Student: The target is a gamma-glutamylcyclotransferase AIG2-like domain-containing protein from Cyanobacteriota.

Target sequence: MTPPDILYLFVYGTLKTGYDPHTKLCQPWLHSHQPALAQGRLYHLPMGYPAMTLEEGWVHGELLIFRNPPDTLLERLDNFEGYYPQLPPDRSAYQRQRIPVYDLDRTPLTTAWGYIMSVAMVQQVRGEWLPEGVWNRQTDLRA

Starting minibinder: MTADRKAMLAFILLLQKAPPEKQDIIFEAYREAKEAAEKYKGKLSIFDAFRFYIQKAKPELDFDVEEIFEEVAKR

The predicted pose of the binder on its target:
Amino acid sequence: MTPPDILYLFVYGTLKTGYDPHTKLCQPWLHSHQPALAQGRLYHLPMGYPAMTLEEGWVHGELLIFRNPPDTLLERLDNFEGYYPQLPPDRSAYQRQRIPVYDLDRTPLTTAWGYIMSVAMVQQVRGEWLPEGVWNRQTDLRA
Amino acid sequence: MTADRKAMLAFILLLQKAPPEKQDIIFEAYREAKEAAEKYKGKLSIFDAFRFYIQKAKPELDFDVEEIFEEVAKR
């Protein structure tokens, strides 16, 4: 017997539980999920989506845990988020990176994949900083 | 990619080509596209609406915008 493959994904936007993209892209292979934090800043974009940067601060989201996911899971998520690893970084909306993830008491949990936008790109699209580090559909309605 | 994700990528790529003084034109085109896509739900996607309003603004933008939309549509 081989040990199970475990994939960790930190999500802070429409890939969170309760959103349609989560149900379609994540839920079929999801083992478990929990509230989690990552270090960075969170912005609301004029396009109606959030973006996380690796600046100082705390972002509230969820740790998604996949056990034995299909080999194509990350490719499908990359296509959804607009990440193209074969292209220069400025040709993608987000970059997928491994980041430290913490529980709600700020105790380290694991390293997980996350979709990150550069500070320069957030500034270029005039992202609005969310000082609480929380995004939901009501944040989108503020625009 | 979904139509709204395609529109987001096109928006980013257009802002990278546009000089700073023309970037407001791109933001306004996106605002108009959102209104049109809501008004014509099920008939007009946000991507097609954005493409339309950017093409309408092309004389003021003064660069080739259609290459960006053609590339993004393929994704």

Every structure and binding effect here is predicted, and none is measured.

The first trial changes the binder by Arg5His/Ile12Met/Arg75His. What happens?

Tutor: Binder Arg5 forms a salt bridge with target Glu81, Ile12 touches target Met47, Ala93 and Met121, and Arg75 meets target Tyr84. The changes are predicted to be harmless, but the start remains the working design. His5 hydrogen-bonds to target Tyr84 and the Phe80 backbone, perhaps offsetting the lost bridge. Met12 keeps target Met121, while His75 makes little contact.

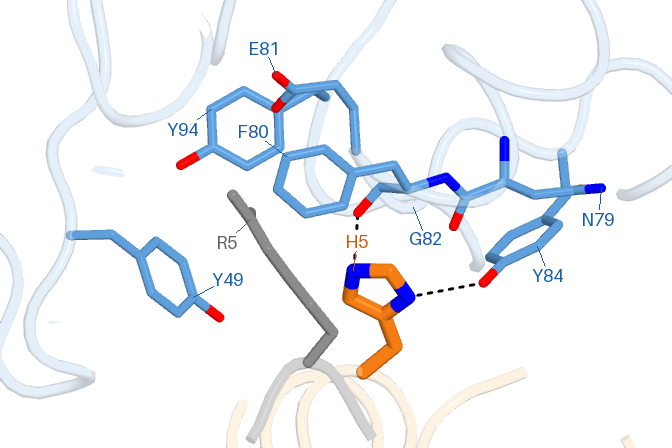
Arg5His near target Phe80, Glu81 and Tyr84, with the old side chain gray, the new one orange and target residues blue. Here and below, any dashes link polar atoms that lie close in one sampled model; some don't hold up in repeat predictions, and the text doesn't count them.

Student: What about Met8Arg/Phe11Leu?

Tutor: Both original residues touch target Met47, and Met8 also reaches target Tyr49 and Tyr94. The variant underperforms badly in silico, with no reliable placement. Adding charge while trimming a ring may disrupt this nonpolar patch.

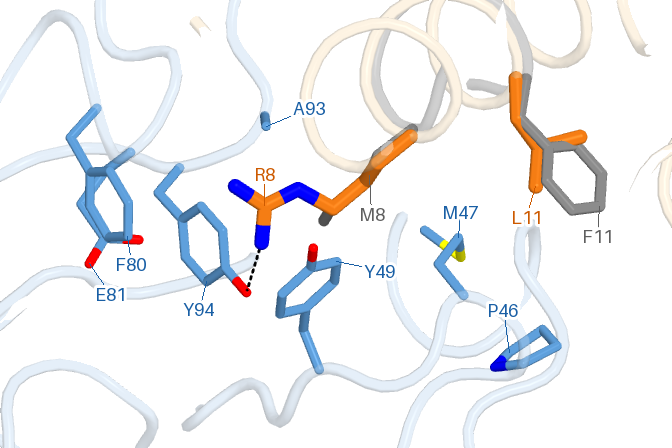
Met8Arg/Phe11Leu near target Met47, Tyr49 and Tyr94.

Student: And Phe27Tyr/Arg75Tyr?

Tutor: Phe27 lies against target Val125 and Arg126, and Arg75 against target Tyr84. The pair comes out level in the prediction and is not kept. Tyr27 adds hydrogen bonds to target Arg126 and the Gln124 backbone, and Tyr75 meets target Leu87, but reduced packing at binder positions 5 and 12 may cancel any gain.

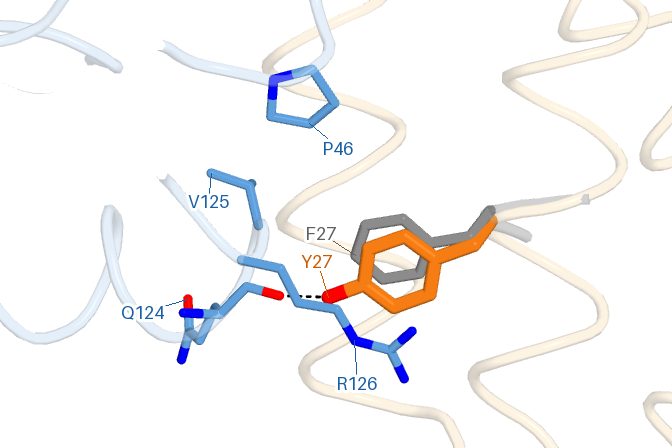
Phe27Tyr beside target Gln124, Val125 and Arg126.

Student: How does Asp4Leu/Phe11Ile fare?

Tutor: Asp4 hydrogen-bonds to target Tyr49, and Phe11 rests on target Met47. Binding is about as likely, by the model, so the working design stays. Both replacements touch target Met47, and Leu4 still meets target Tyr49, so packing may substitute for the hydrogen bond.

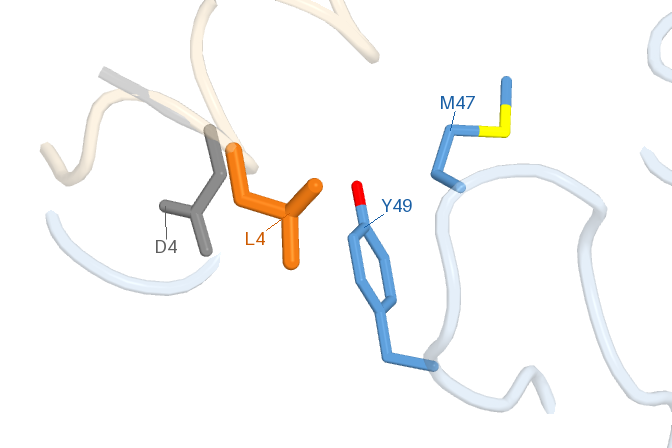
Asp4Leu beside target Met47 and Tyr49.

Student: What does Met8Gln do?

Tutor: Met8 sits among target Met47, Tyr49 and Tyr94. This change is predicted to be helpful and enters the working design. Gln8 keeps only the Met47 contact, but binder Phe11 gains target Val125, and binder Lys34 hydrogen-bonds to the target's Pro46 backbone. A neutral amide may let the binder settle better overall.

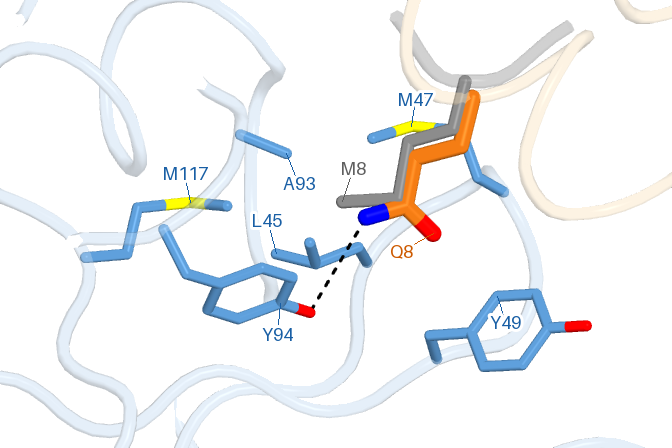
Met8Gln among target Met47, Tyr49 and Tyr94.

Student: From there, what about Gln8Met/Pro59Ala?

Tutor: Gln8 touches target Met47, while Pro59 has no lasting target contact. The pair comes out behind in the prediction. Met8 regains both target tyrosines, but the contacts just gained by binder Phe11 and Lys34 disappear, which may explain the decline.

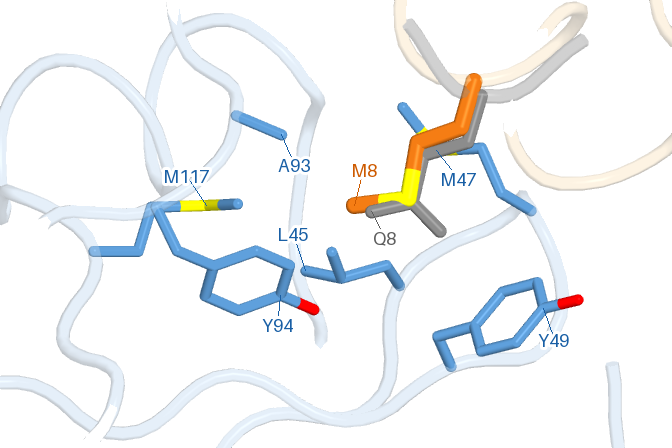
Gln8Met near target Met47, Tyr49 and Tyr94.

Student: And Gln8Arg/Gln23Glu?

Tutor: Gln8 rests on target Met47, and Gln23 only grazes target Gln124. This variant underperforms in silico, although Arg8 gains a salt bridge with target Glu81 and hydrogen bonds to the nearby backbone. Glu23 stays peripheral. The contacts do not readily explain the result.

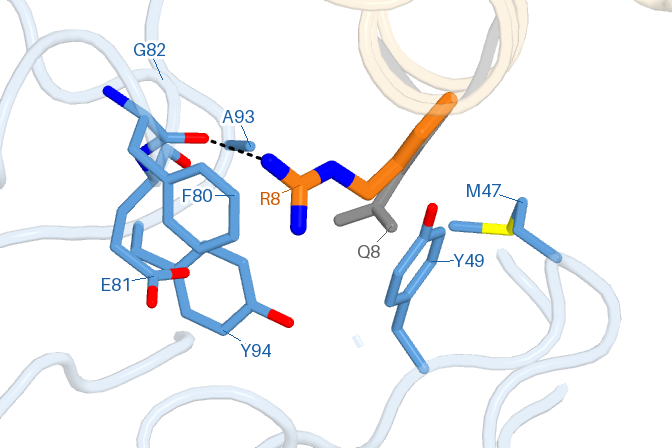
Gln8Arg near target Tyr49, Phe80 and Glu81.

Student: What happens with Gln8Met/Lys17Gln?

Tutor: Gln8 meets target Met47, whereas Lys17 has no stable target partner. The variant is less likely to bind, by the model. Met8 again reaches the tyrosines while binder Phe11 and Lys34 lose their added contacts. The repetition points toward methionine as the cause.

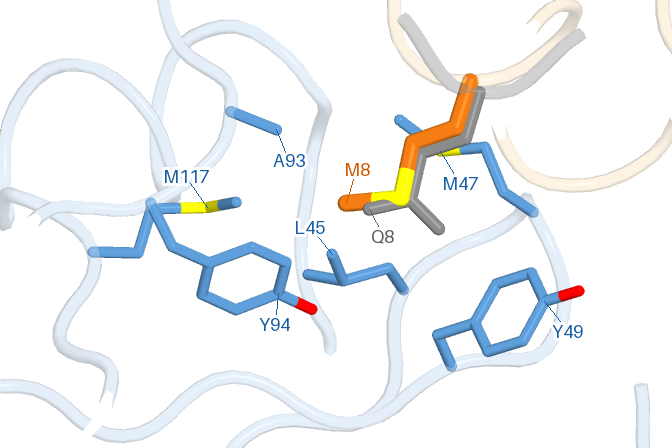
Gln8Met beside target Met47, Tyr49 and Tyr94.

Student: And Gln8Met/Phe11Leu?

Tutor: Both current residues touch target Met47, and Phe11 also reaches target Val125. The combination is predicted to be harmful. Met8 recovers the tyrosines, but Leu11 touches only target Met47, suggesting that spanning the two patches matters.

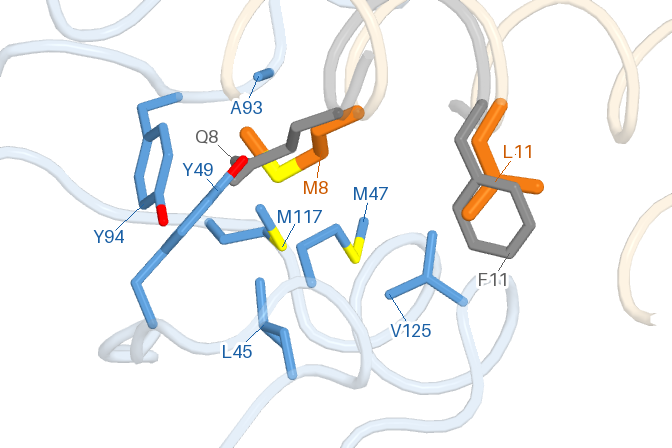
Gln8Met/Phe11Leu near target Met47, Tyr49 and Val125.

Student: What about Met1Arg/Arg5Leu?

Tutor: Met1 only brushes the target, while Arg5 lies against target Tyr49 and Phe80 and pairs with Glu81. The variant falls far behind in the prediction and has no dependable pose. Leucine cannot form that salt bridge, a plausible cause.

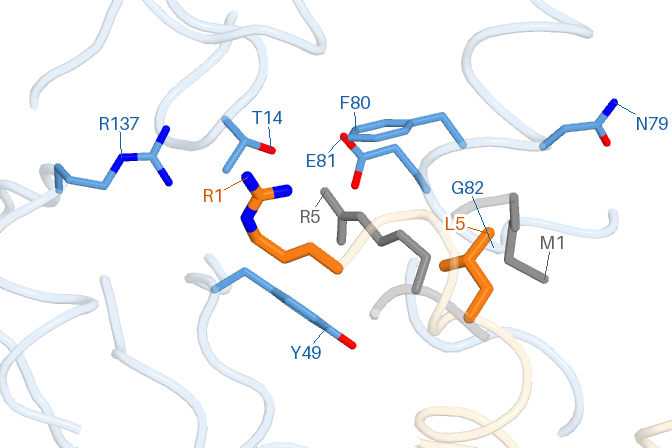
Met1Arg/Arg5Leu near target Tyr49, Phe80 and Glu81.

Student: How about Gln8Arg/Gln16Met?

Tutor: Gln8 contacts target Met47, and Gln16 hydrogen-bonds to the target's Asp90 backbone. Binding is far less likely, by the model, and the placement is uncertain. Methionine's side chain cannot donate that bond, which may compound a poorly suited arginine.

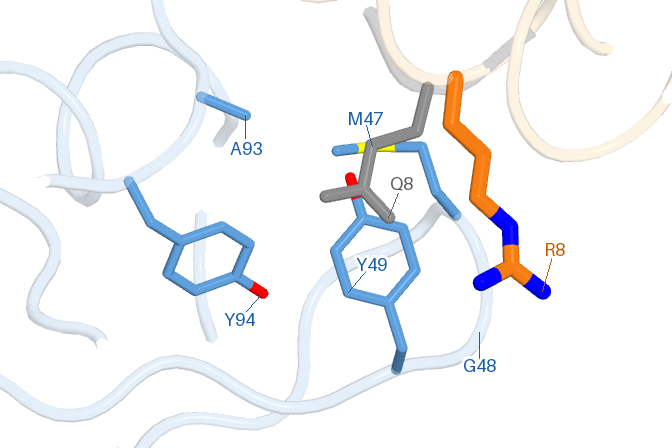
Gln8Arg near target Met47, Tyr49 and Tyr94.

Student: What does Ala3Gln/Asp4Pro/Asp48Glu do?

Tutor: Of these, only Asp4 steadily contacts the target, hydrogen-bonding to its Tyr49. The trio outperforms in silico and becomes the working design. Pro4 rests against target Tyr49, the other two make no lasting contact, and binder Lys34 loses its hydrogen bond. Proline may steady the start of the first helix, though no change can be credited alone.

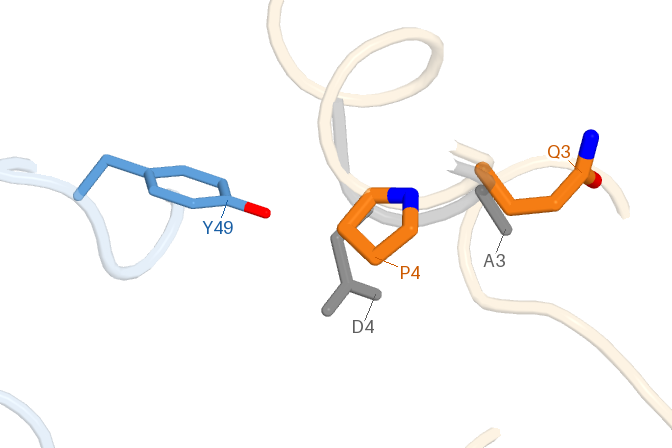
Ala3Gln/Asp4Pro with target Tyr49.

Student: And Leu15Pro/Gln16Ala?

Tutor: Leu15 touches target Gln124 and Val125, with a backbone hydrogen bond to the former, and Gln16 bonds to target Asp90. The pair is predicted to be very harmful. Pro15 keeps only packing with target Gln124, and Ala16 hardly reaches the target. Both lost bonds probably matter, and proline this late in a helix may distort it.

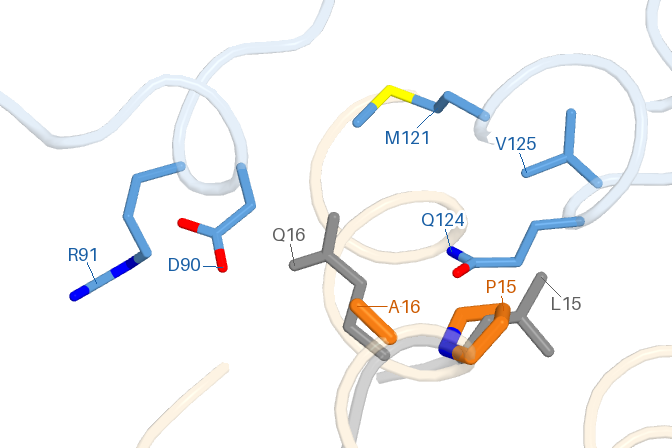
Leu15Pro/Gln16Ala near target Asp90, Gln124 and Val125.

Student: What about Arg5Tyr/Ile12Asp/Arg75Ile?

Tutor: Arg5 now bonds to target Thr14 as well as Glu81. Ile12 nestles among target Met47, Ala93 and Met121, and Arg75 touches target Tyr84. The variant underperforms severely in silico, without a trustworthy pose. Removing a salt bridge and putting charge in a greasy patch are both plausible causes.

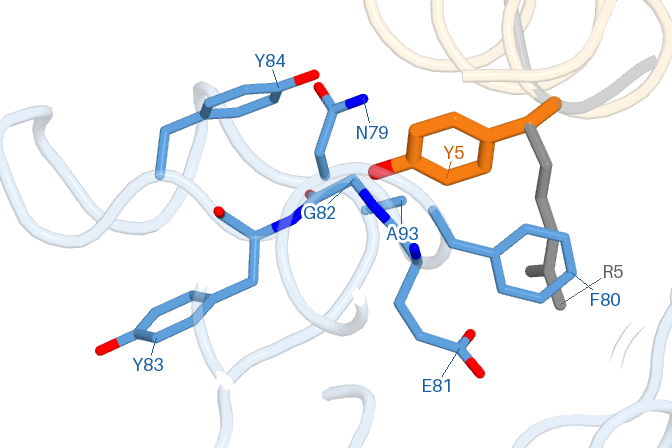
Arg5Tyr, overlaid on the earlier design's pose, near target Phe80, Glu81 and Tyr84.

Student: How does Gln8Tyr/Tyr30Asn do?

Tutor: Both current residues touch target Met47, and Gln8 now also meets target Tyr49. The pair comes out far behind in the prediction. Tyr8 adds target Leu45 and a hydrogen bond to Tyr94. Asn30 still touches target Met47, but binder Ile12 no longer does. The bulky new ring may displace its neighbours, or the ring lost at position 30 may matter.

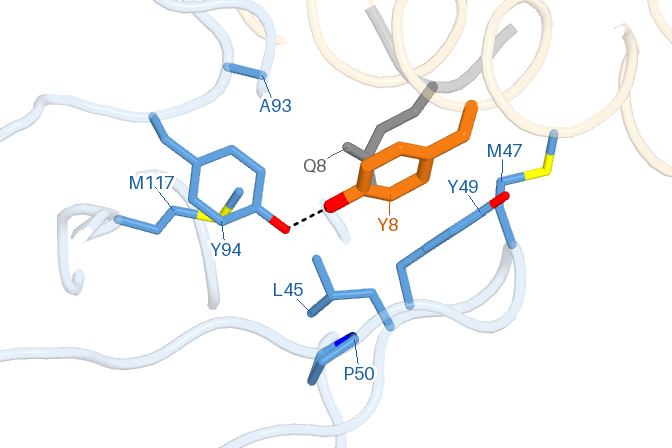
Gln8Tyr among target Leu45, Met47, Tyr49 and Tyr94.

Student: And Phe11Ile/Leu13Ala/Phe27Ile?

Tutor: Between them, the phenylalanines cover target Met47, Val125 and Arg126, while Leu13 leans on target Arg91. The variant is much less likely to bind, by the model, and cannot be placed reliably. Phe11Ile is tolerated in an earlier combination, so shrinking three side chains together may remove too much packing.

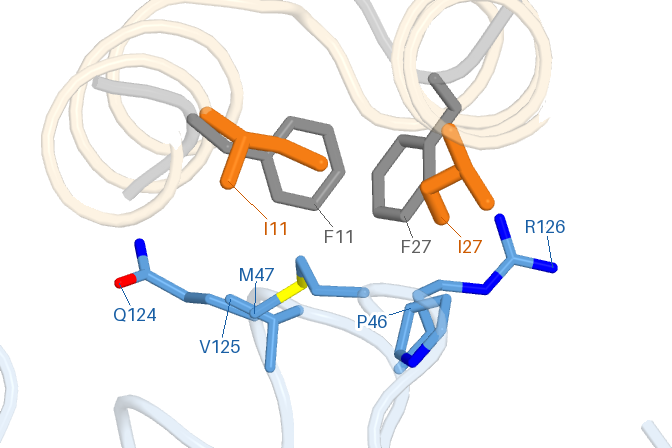
Phe11Ile/Phe27Ile near target Met47, Val125 and Arg126.

Student: What happens with Phe11Leu/Ile12Leu/Gln16Val?

Tutor: Phe11 and Ile12 share target Met47, and Gln16 bonds to the target's Asp90 backbone. These changes are predicted to be strongly harmful, leaving no clear pose. Valine lacks a side-chain hydrogen-bond donor, and the leucines may fit poorly despite being hydrophobic.

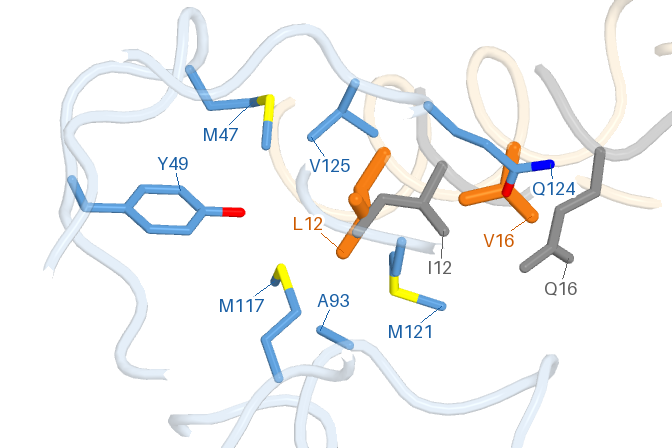
Ile12Leu/Gln16Val near target Met47, Ala93 and Met121.

Student: And Leu9Lys/Gln16Met/Lys34Tyr?

Tutor: Leu9 touches target Tyr84, Ser92 and Ala93, Gln16 bonds to target Asp90, and Lys34 skims target Pro46. The variant underperforms by a wide margin in silico, with its contacts uncertain. Burying a lysine or losing the amide could be responsible.

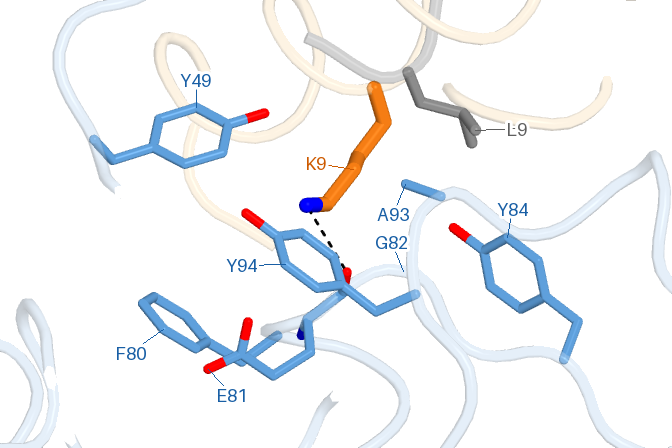
Leu9Lys near target Tyr84 and Ala93.

Student: What about Gln16Asn/Lys34Gln?

Tutor: Gln16 holds the target's Asp90 backbone, while Lys34 scarcely reaches target Pro46. The pair comes out ahead in the prediction and is kept. Asn16 preserves the hydrogen bond, and Gln34 adds one to the target's Pro46 backbone. That bond, the shorter and less flexible amide at position 16, or both may account for the gain.

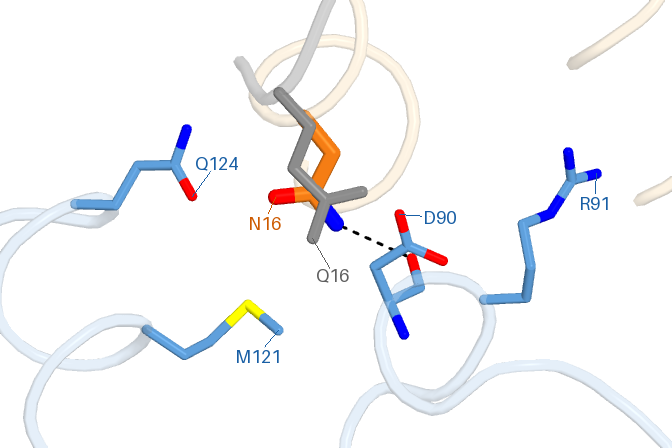
Gln16Asn near target Asp90 and Arg91.

Student: Which design is best overall?

Tutor: The one carrying Ala3Gln/Asp4Pro/Met8Gln/Gln16Asn/Lys34Gln/Asp48Glu. It far outperforms the start in silico, with a confidently predicted interface.

Final sequence: MTQPRKAQLAFILLLNKAPPEKQDIIFEAYREAQEAAEKYKGKLSIFEAFRFYIQKAKPELDFDVEEIFEEVAKR

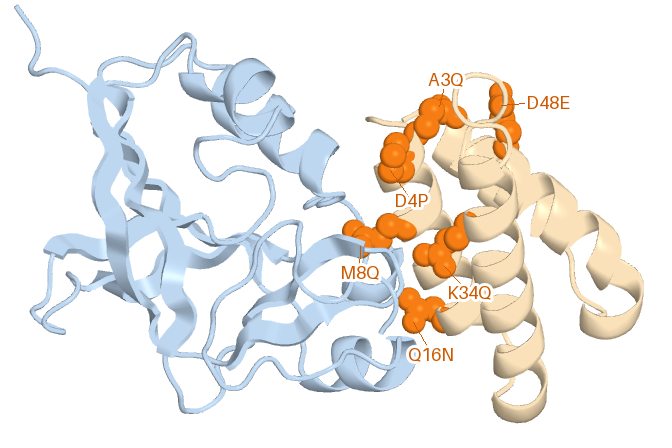
The final complex, with the target pale blue, the binder pale orange and side chains that differ from the start as orange spheres.

Student: So what does this target want from a binder?

Tutor: The predictions favor a hydrophobic centre, with binder Phe11, Ile12, Leu15, Phe27 and Tyr30 covering target Met47, Met121 and Val125, and binder Leu9 against target Tyr84. Around it, binder Arg5, Asp24 and Glu71 pair with target Glu81, Arg126 and Arg91, respectively, although no trial tests the latter two bridges.

They also favor neutral amides at binder positions 16 and 34, bonding to the target backbone at Asp90 and Pro46, and they accept proline at position 4 against target Tyr49. At binder position 8 they prefer glutamine to methionine, the only preference isolated by a single change. Variants with arginine or tyrosine there fall behind even when those side chains touch more of the target.

Judging from combined changes, the predictions argue against charge at binder positions 9 and 12, leucine or tyrosine at 5, proline at 15, nonpolar residues at 16, and shrinking several packing side chains at once.